The target is an ABM domain-containing protein from Saccharibacter.

Target sequence: MTEAAGVTAIVTFPESRHDEGLSLFQRHLPMLRAYDGCRRFVVSHDIRARGVFTIHEEWVSEAHLDVHLKDKAITAIFAEIDALGGQITNIFTKEVHAS

Starting binder sequence: MDEERLKRIATAIVERYFEDKGIELISVEVKPPNKSFQSGADAWHVIRAIEDGEEKEWVGAMFLEGDKVVLLIKALDDGSADFDEYEAELEELE

Backbone model:
């Protein structure tokens, strides 16, 4: 049974930390996209507010996402974001399909 | 594990790491992982150290894995994505 799962997140750094936040994502994106079961991993920044980033992810299954989220490297990146003053709001999603 | 014991272990592994690297440690703050990140770490670190005559901030995340303790750590201004991975036996830190 295929149970594709998505993540939508907003990560907000202090405005003065925008460039540091951008660099953090740029450094980690190749590794983040390489996790087993990752179908999509896109980071964007708000063009009207410095320090504000969005993350959109798609995973083959909830199980793949769960393994990803528990990986030590991911947890360490979370600590790095927090150290820069980053705040995160995220939701875990299933795609709504047209009928 | 109670909070005081966890804090001692988390402090000790950072102190040991910096001693092994020969880098002057100024301070280590041990904090619980921010719940909004849904982190699997047992502790996070905010660290200040002197490297090449310059005070720098470092970040760490600690994981309890049975009788071992694992630390992932790096300087915040490091241009690399990679964390240095360091481990010690739990009994050696108590």
């Amino acid at each position: 049974m295929t149970e594709a799962a998505g993540v939508t997140a907003i990560v907000t750094f202090p405005e003065s930390r925008h460039d540091e936040g951008l660099s953090l994502f740029q450094r980690h994106l190749p590794m983040l996209r390489a996790y087993d079961g990752c179908r999509r991993f896109v980071v964007s920044h708000d063009i009207r507010a410095r320090g504000v980033f969005t993350i959109h992810e798609e995973w083959v299954s909830e199980a793949h996402l769960d393994v990803h989220l528990k990986d030590k490297a991911i947890t360490a990146i979370f600590a790095e974001i927090d150290a820069l003053g980053g705040q995160i709001t995220n939701i875990f999603t299933k795609e709504v399909h047209a009928s | 594990m109670d909070e005081e014991r966890l804090k001692r272990i988390a402090t000790a592994i950072v102190e040991r790491y910096f001693e092994d690297k020969g880098i002057e440690l100024i301070s280590v703050e041990v904090k619980p992982p921010n719940k909004s990140f849904q982190s699997g770490a047992d502790a996070w670190h905010v660290i200040r150290a002197i490297e090449d005559g310059e005070e720098k901030e470092w970040v760490g995340a600690m994981f309890l894995e049975g009788d071992k303790v694992v630390l992932l750590i790096k300087a915040l201004d490091d241009g690399s994505a990679d964390f240095d991975e360091y481990e010690a036996e739990l009994e050696e830190l108590e």

Every structure and every verdict on binding here is a computed prediction, not a measurement.

## Round 1

The starting binder receives Lys31His, Phe63Tyr and Ala81Ile. Its Lys31 forms a salt bridge with target Asp82, Phe63 rests against target Lys72 and Thr75, and Ala81 meets target Arg27 and His28. Predicted binding is sharply reduced, so the start remains the baseline. The variant has no reliable placement on the target. Histidine, mostly neutral, may fail to replace the salt bridge, but no single mutation can be blamed.

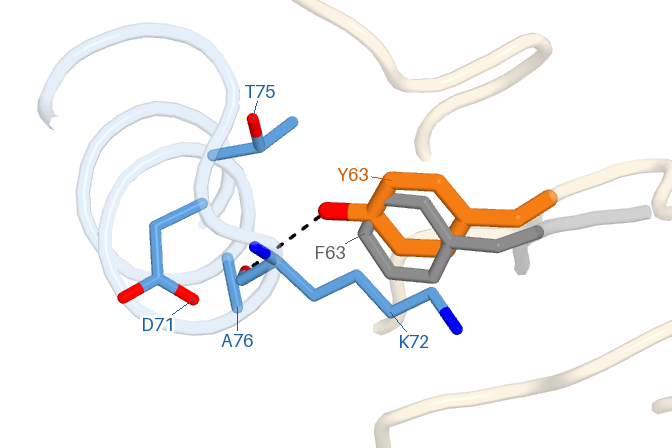
Binder Phe63Tyr, with the old side chain in gray and the new in orange, beside target Asp71, Lys72, Thr75 and Ala76 in blue. These views use one predicted model apiece and draw its polar contacts as dashes; a bond that most other predictions lack is treated as absent in the text.

## Round 2

Ala61Phe and Phe83Tyr alter two binder residues that touch target Ala76, with Phe83 also covering target Ile77 and Glu80. Predicted affinity is much lower, and no trustworthy bound structure emerges. A ring at position 61 could crowd the target helix, and the added hydroxyl at 83 could be costly to bury.

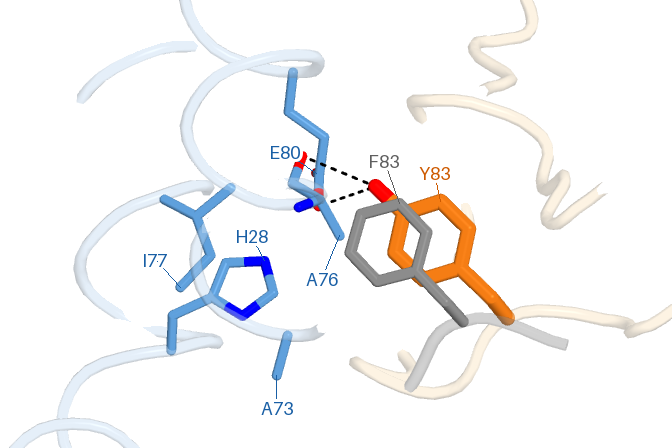
Binder Phe83Tyr among target His28, Ala73, Ala76, Ile77 and Glu80.

## Round 3

The binder mutations are Gln38His, Glu65Pro and Asp78Ser. Gln38 lies against target Phe92, Glu65 pairs with target Lys72, and Asp78 grazes target Arg27. Predicted binding is reduced. His38 and Ser78 keep the earlier contacts, while Pro65 has no stable partner. The lost salt bridge is a likely cause, along with proline's poor fit in a strand.

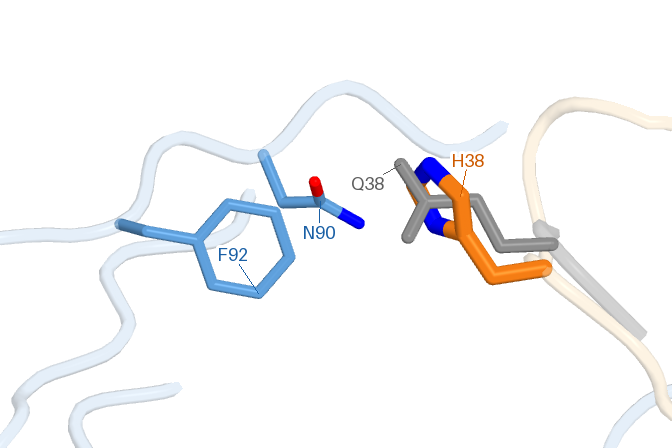
Binder Gln38His next to target Asn90 and Phe92.

## Round 4

Trp44Phe changes a residue on binder strand 2 that contacts target Phe78, Ala79 and Asp82. Ala81Pro changes the loop residue facing target Arg27 and His28. The pair is predicted to stabilize the complex, and both enter the baseline.

Phe44 keeps the same partners, Pro81 retains only target Arg27, and binder Phe37 loses target Ile81. The contacts do not explain the gain. The smaller ring may fit more easily, or proline may stiffen the loop.

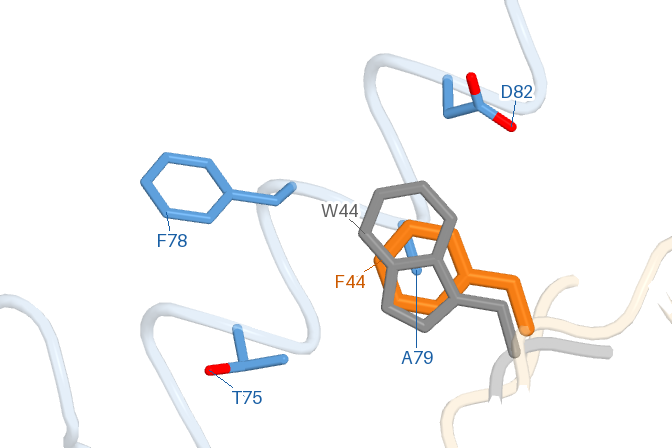
Binder Trp44Phe against target Thr75, Phe78, Ala79 and Asp82.

## Round 5

Val59Ala and Ala61Ile, on binder strand 3, come with Pro81Ile. Val59 covers target Ala79, Glu80 and Ala83, Ala61 touches target Ala76, and Pro81 meets target Arg27. Predicted affinity falls far below the baseline.

Ile61 adds target Thr75 and Ala79, and Ile81 adds target His28, but Ala59 only skims its partners. Elsewhere some contacts form, while binder Val70 loses target Lys72 and binder Phe83 loses target Ile77. Moving bulk along the strand may change how the target helix sits on the sheet.

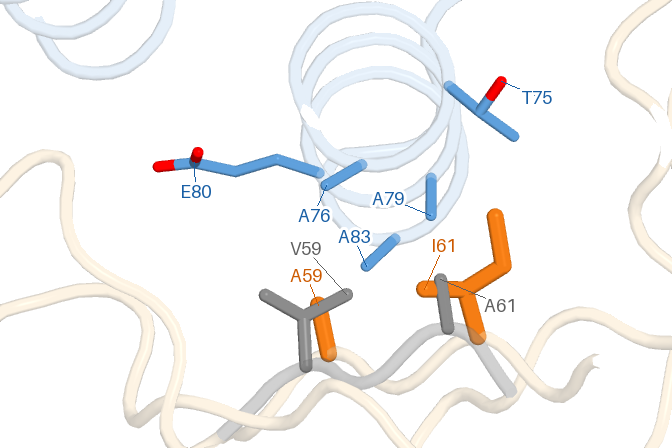
Binder Val59Ala and Ala61Ile facing target Thr75, Ala76, Ala79, Glu80 and Ala83.

## Round 6

The binder takes Ala41Arg and Glu65Asn. Ala41 lightly touches target Thr75, while Glu65 lies along target Lys72 and pairs with its charge. The mutations are predicted to destabilize the complex severely. With no dependable model of the contacts, the reasons are tentative: asparagine cannot form the salt bridge, and arginine brings bulk and positive charge near target lysines.

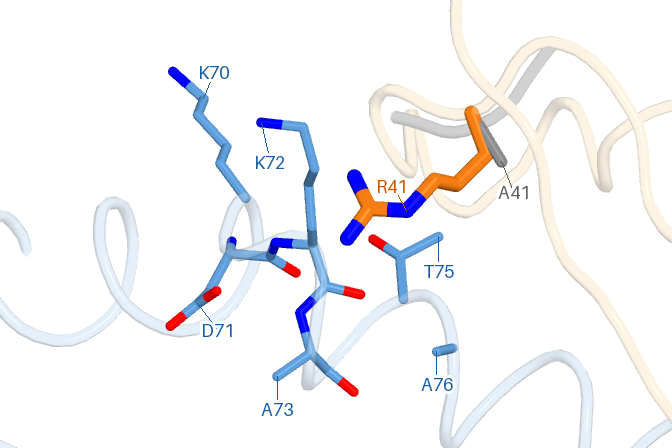
Binder Ala41Arg, overlaid on the earlier design's pose, near target Lys70 through Ala76.

## Round 7

Phe37Met and Gly40Ile fall in the same binder loop. Phe37 contacts target Phe78, Asp82 and Ile88, and Gly40 brushes target Thr75. Predicted binding is greatly reduced.

Met37 keeps only target Ile88, and Ile40 presses on target Thr75 and Phe78. Despite some gains elsewhere, target Lys72 loses its salt bridge to binder Glu65 and its contact with binder Val70. A branched side chain in place of glycine may push the binder out of position.

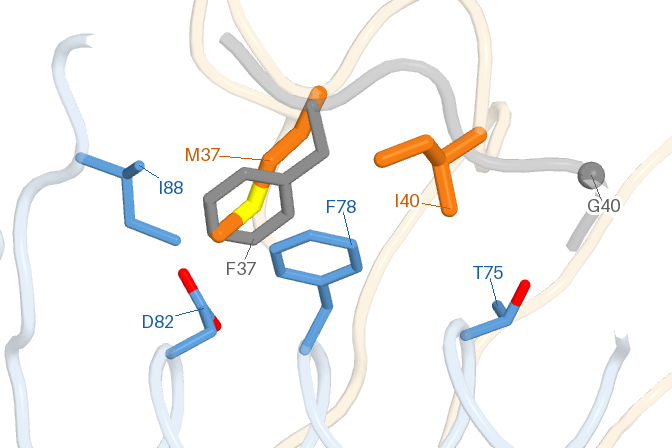
Binder Phe37Met and Gly40Ile with target Thr75, Phe78, Asp82 and Ile88.

## Round 8

Val59Tyr and Leu76Trp replace two binder residues that touch target Ala83, with Val59 also meeting target Ala79 and Glu80. The result is a much lower predicted affinity.

Trp76 reaches target Glu20, Leu24, Arg27 and Leu84, but Tyr59 loses target Ala79 and binder Pro81 loses target Arg27. The large rings seem to make their new contacts at the expense of the existing fit.

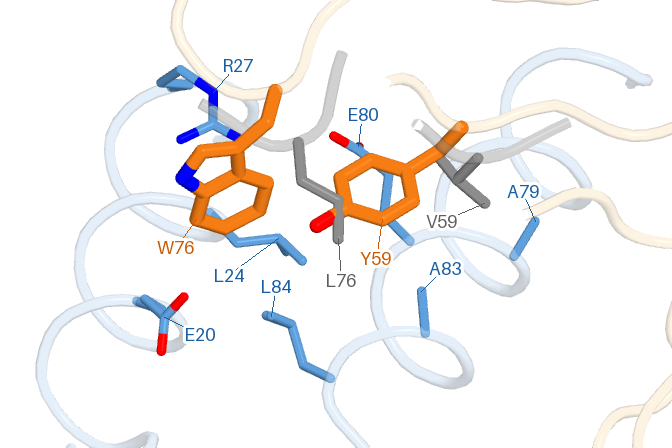
Binder Leu76Trp and Val59Tyr amid target Glu20, Leu24, Arg27, Ala79, Glu80, Ala83 and Leu84.

## Round 9

Next come Ala61Glu and Leu76Phe, at binder positions that touch target Ala76 and Ala83 respectively. Predicted binding is strongly reduced.

Glu61 hydrogen-bonds to target Thr75 and the backbone of target Ala76, Phe76 moves onto target Glu80 and Leu84, and binder Asp77 pairs with target Arg27. Binder Val59 and Phe63 lose some packing. Burying a carboxylate against the helix may cost more than its hydrogen bonds repay.

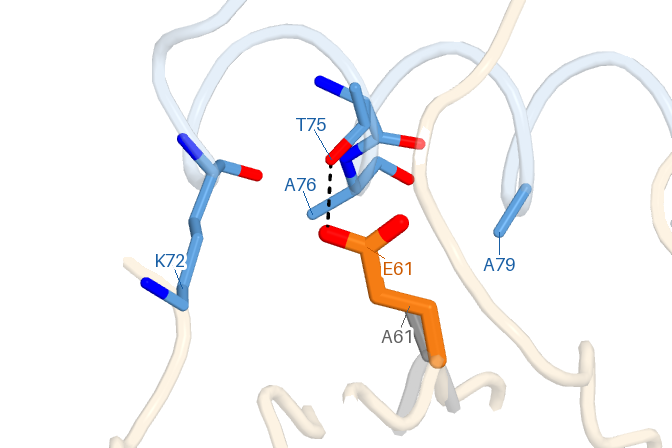
Binder Ala61Glu opposite target Lys72, Thr75, Ala76 and Ala79.

## Round 10

Phe63Gln, Val70Glu and Leu72Tyr change the binder residues around target Lys72. Phe63 also touches target Thr75, and Leu72 touches target Ala76. Together they are predicted to destabilize the complex greatly.

Glu70 gains a salt bridge to target Lys72 and Tyr72 keeps its partners, but Gln63 only grazes target Lys70 and Lys72. Lysine has a long hydrocarbon stem, and another charge pair probably cannot replace the nonpolar cover around it.

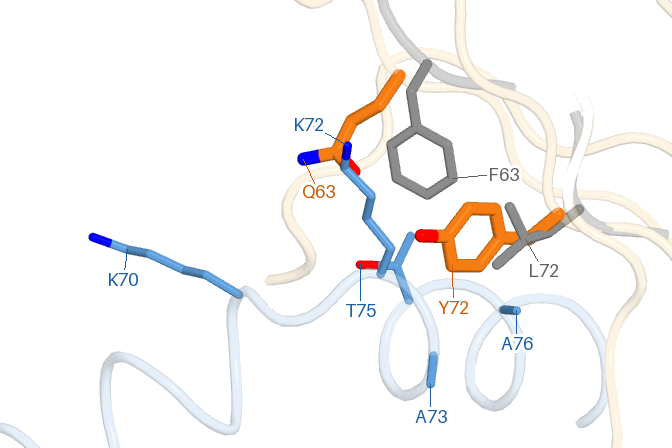
Binder Leu72Tyr and Phe63Gln around target Lys70, Lys72, Ala73, Thr75 and Ala76.

## Round 11

This round combines binder Glu57Asp, Val59Ile and Pro81Asn. Glu57 has no persistent partner, Val59 spans target Ala79, Glu80 and Ala83, and Pro81 rests on target Arg27. Predicted affinity is far lower.

Asn81 hydrogen-bonds to target Arg27, yet Ile59 keeps only target Glu80 and binder Phe83 loses target Ile77. Alanine, tyrosine and isoleucine all cover this patch less fully, which suggests that valine has the suitable shape.

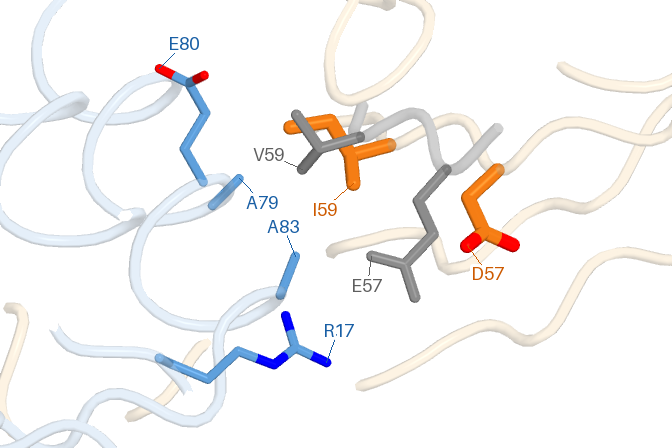
Binder Val59Ile and Glu57Asp with target Arg17, Ala79, Glu80 and Ala83.

## Round 12

Binder Phe37Met returns, now with Phe83Trp. Phe37 contacts target Phe78, Asp82 and Ile88, while Phe83 sits on target Ala76, Ile77 and Glu80. A large reduction in predicted binding follows.

Met37 loses target Asp82, Trp83 loses target Ile77, and binder Pro81 leaves target Arg27. The indole may be too broad to settle where phenylalanine does, though methionine could share the blame.

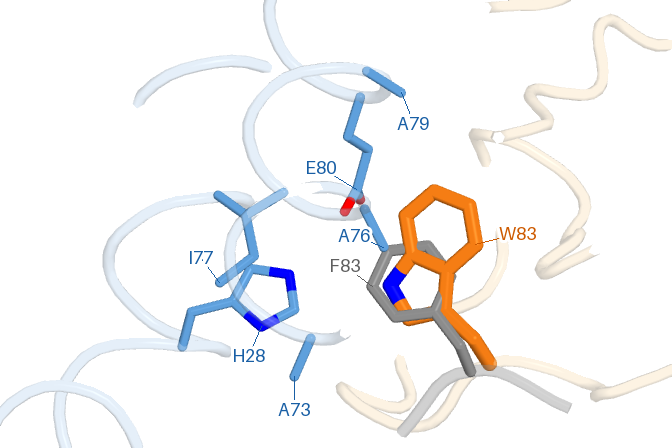
Binder Phe83Trp beside target His28, Ala73, Ala76, Ile77, Ala79 and Glu80.

## Round 13

Gly79Asp changes a binder loop residue that skims target Arg27, and Phe83Ile replaces the ring on target Ala76, Ile77 and Glu80. Predicted affinity drops steeply.

Asp79 forms no salt bridge, and Ile83 reaches only target Ala76. Binder Val59, Val70 and Pro81 also lose contacts. Hydrophobicity alone appears insufficient at position 83, where the reach of a flat ring probably matters.

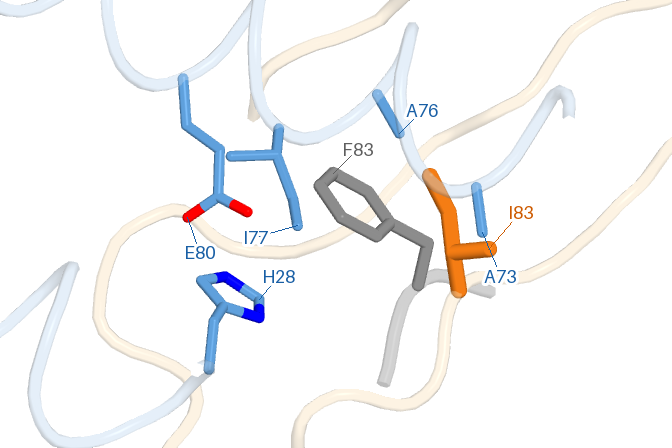
Binder Phe83Ile near target His28, Ala73, Ala76, Ile77 and Glu80.

## Round 14

The binder loops receive Phe37Gln, Ala41Gly and Asp78Ser. Phe37 lies against target Phe78, Asp82 and Ile88, while Ala41 and Asp78 brush target Thr75 and Arg27 respectively. Predicted binding is improved, and all three join the baseline.

Gln37 touches target Ile88 and hydrogen-bonds to its backbone, while Gly41 and Ser78 stay marginal. Binder Ser39 now meets target Phe78, and target Thr75 gains contact with binder Phe44 and a hydrogen bond from the binder's Gly40 backbone. An amide suits exposed strand backbone, and glycine may let the loop settle closer, but their effects cannot be separated.

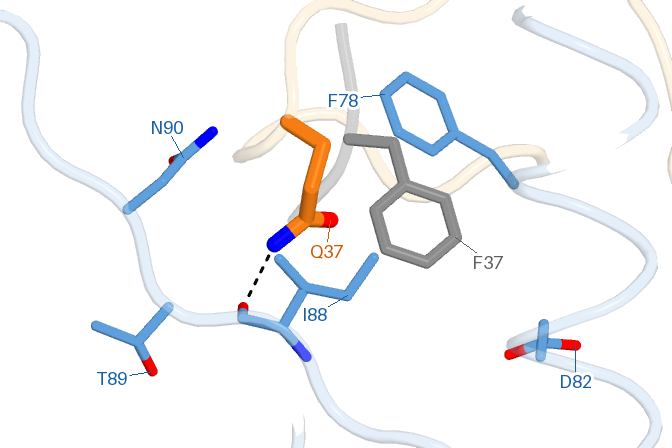
Binder Phe37Gln alongside target Phe78, Asp82, Ile88, Thr89 and Asn90.

## Round 15

Gly41Asn is paired with Glu65Asn. Binder Gly41 is just within reach of target Thr75, and binder Glu65 forms the salt bridge to target Lys72. Predicted binding is heavily reduced, and the variant cannot be placed with confidence. Every variant lacking Glu65 has fared worse, which points to its charge, although Asn41 may also disturb the loop.

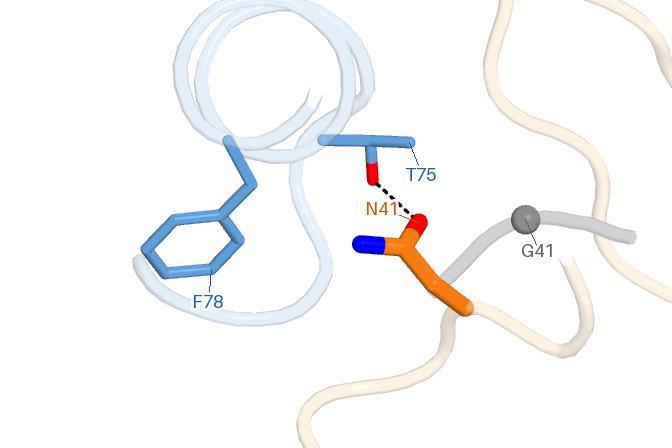
Binder Gly41Asn by target Thr75 and Phe78.

## Round 16

Glu57Asp and Ser78Trp alter binder residues in faint contact with target Arg17 and Arg27 respectively. Predicted affinity is lower than the baseline's.

Asp57 has no lasting contact, Trp78 still only grazes target Arg27, and binder Leu76 loses target Leu84. The shorter acid probably cannot reach its partner, and tryptophan adds bulk with little packing in return.

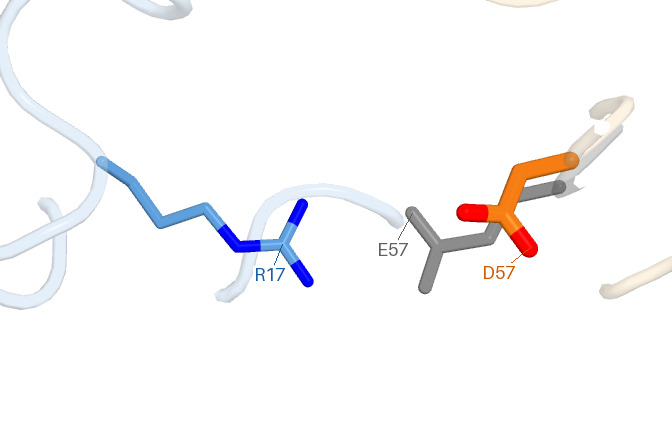
Binder Glu57Asp and target Arg17.

## Round 17

The mutations are Phe44Tyr and Phe83Gln. Binder Phe44 covers target Thr75, Phe78, Ala79 and Asp82, and binder Phe83 covers target Ala76, Ile77 and Glu80. The pair is predicted to destabilize the complex strongly, leaving no credible bound arrangement. Both put polar groups against largely nonpolar parts of the helix, where shedding water is likely to be costly.

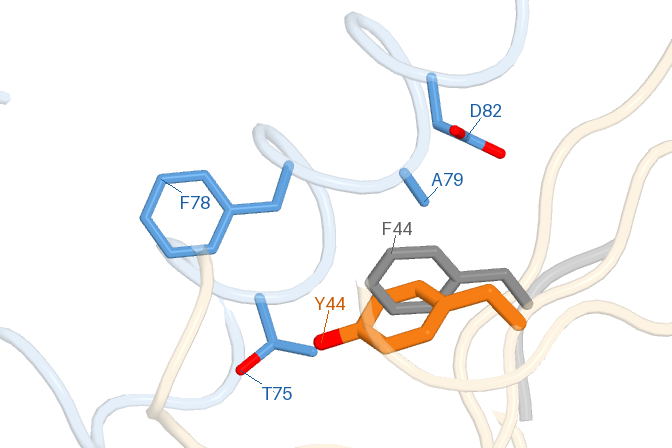
Binder Phe44Tyr facing target Thr75, Phe78, Ala79 and Asp82.

## Round 18

Asp77Asn and Gly79Pro lie in the binder loop after strand 4. Asp77 has no regular partner, and Gly79 skims target Arg27. Predicted affinity is higher, and both mutations are kept.

Asn77 touches and hydrogen-bonds to target Glu20, and the backbone of binder Ser78 hydrogen-bonds to target Arg27. Pro79 stays peripheral, and binder Leu76 gives up target Ala83. Removing a negative charge may ease the approach to the glutamate, while proline may hold the loop in a useful shape.

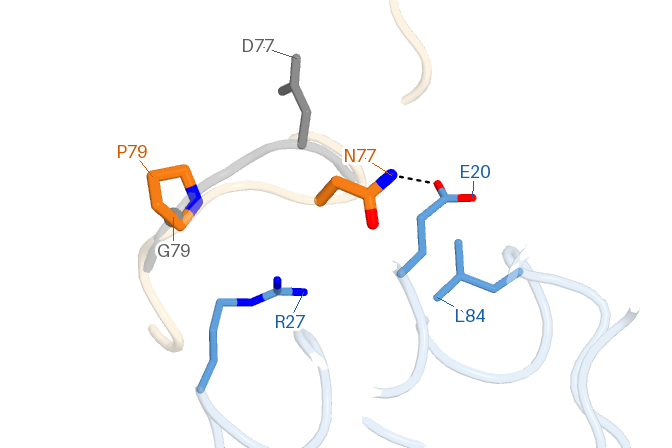
Binder Asp77Asn and Gly79Pro near target Glu20, Arg27 and Leu84.

## The resulting design

The round 18 design is the best overall, with predicted binding greatly improved over the start. It carries Phe37Gln, Ala41Gly, Trp44Phe, Asp77Asn, Asp78Ser, Gly79Pro and Ala81Pro.

Final binder sequence: MDEERLKRIATAIVERYFEDKGIELISVEVKPPNKSQQSGGDAFHVIRAIEDGEEKEWVGAMFLEGDKVVLLIKALNSPSPDFDEYEAELEELE

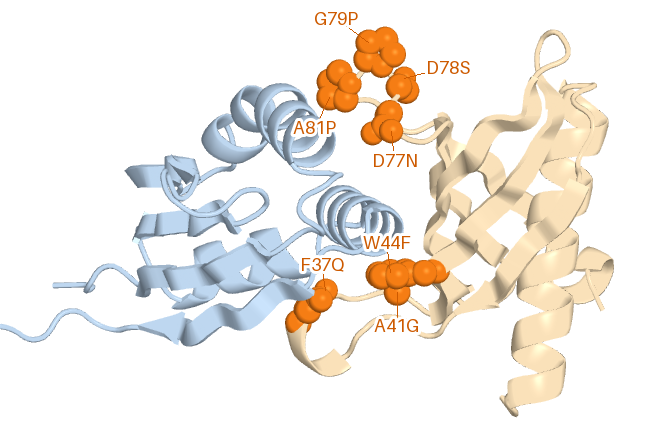
The whole final complex, with the target in pale blue, the binder in pale orange and side chains that differ from the start as orange spheres.

## What the target wants

The predictions favor a closely fitted nonpolar surface against the target helix from Lys72 to Leu84. On the binder, that means phenylalanine at 44, 63 and 83, valine at 59, a small alanine at 61, and aliphatic side chains at 70, 72 and 76. Salt bridges border this surface in the final model, joining binder Lys31, Glu57, Glu65 and Lys74 to target Asp82, Arg17, Lys72 and Glu80 respectively.

In the binder loops, the predictions favor glutamine at 37 beside target Ile88, although its hydrogen bond is absent from the final model, and neutral asparagine at 77 beside target Glu20. Glycine at 40 and 41 and proline at 79 and 81 may help present the backbone to target Thr75 and Arg27.

Because mutations always come in groups here, each single-position preference is an inference. The predictions disfavor removing binder Glu65, resizing Val59, replacing Phe83, adding bulk at 40, 41, 61 or 76, and putting polar groups into the nonpolar center. New contacts that disturb the fit along the helix tend to come with lower predicted affinity.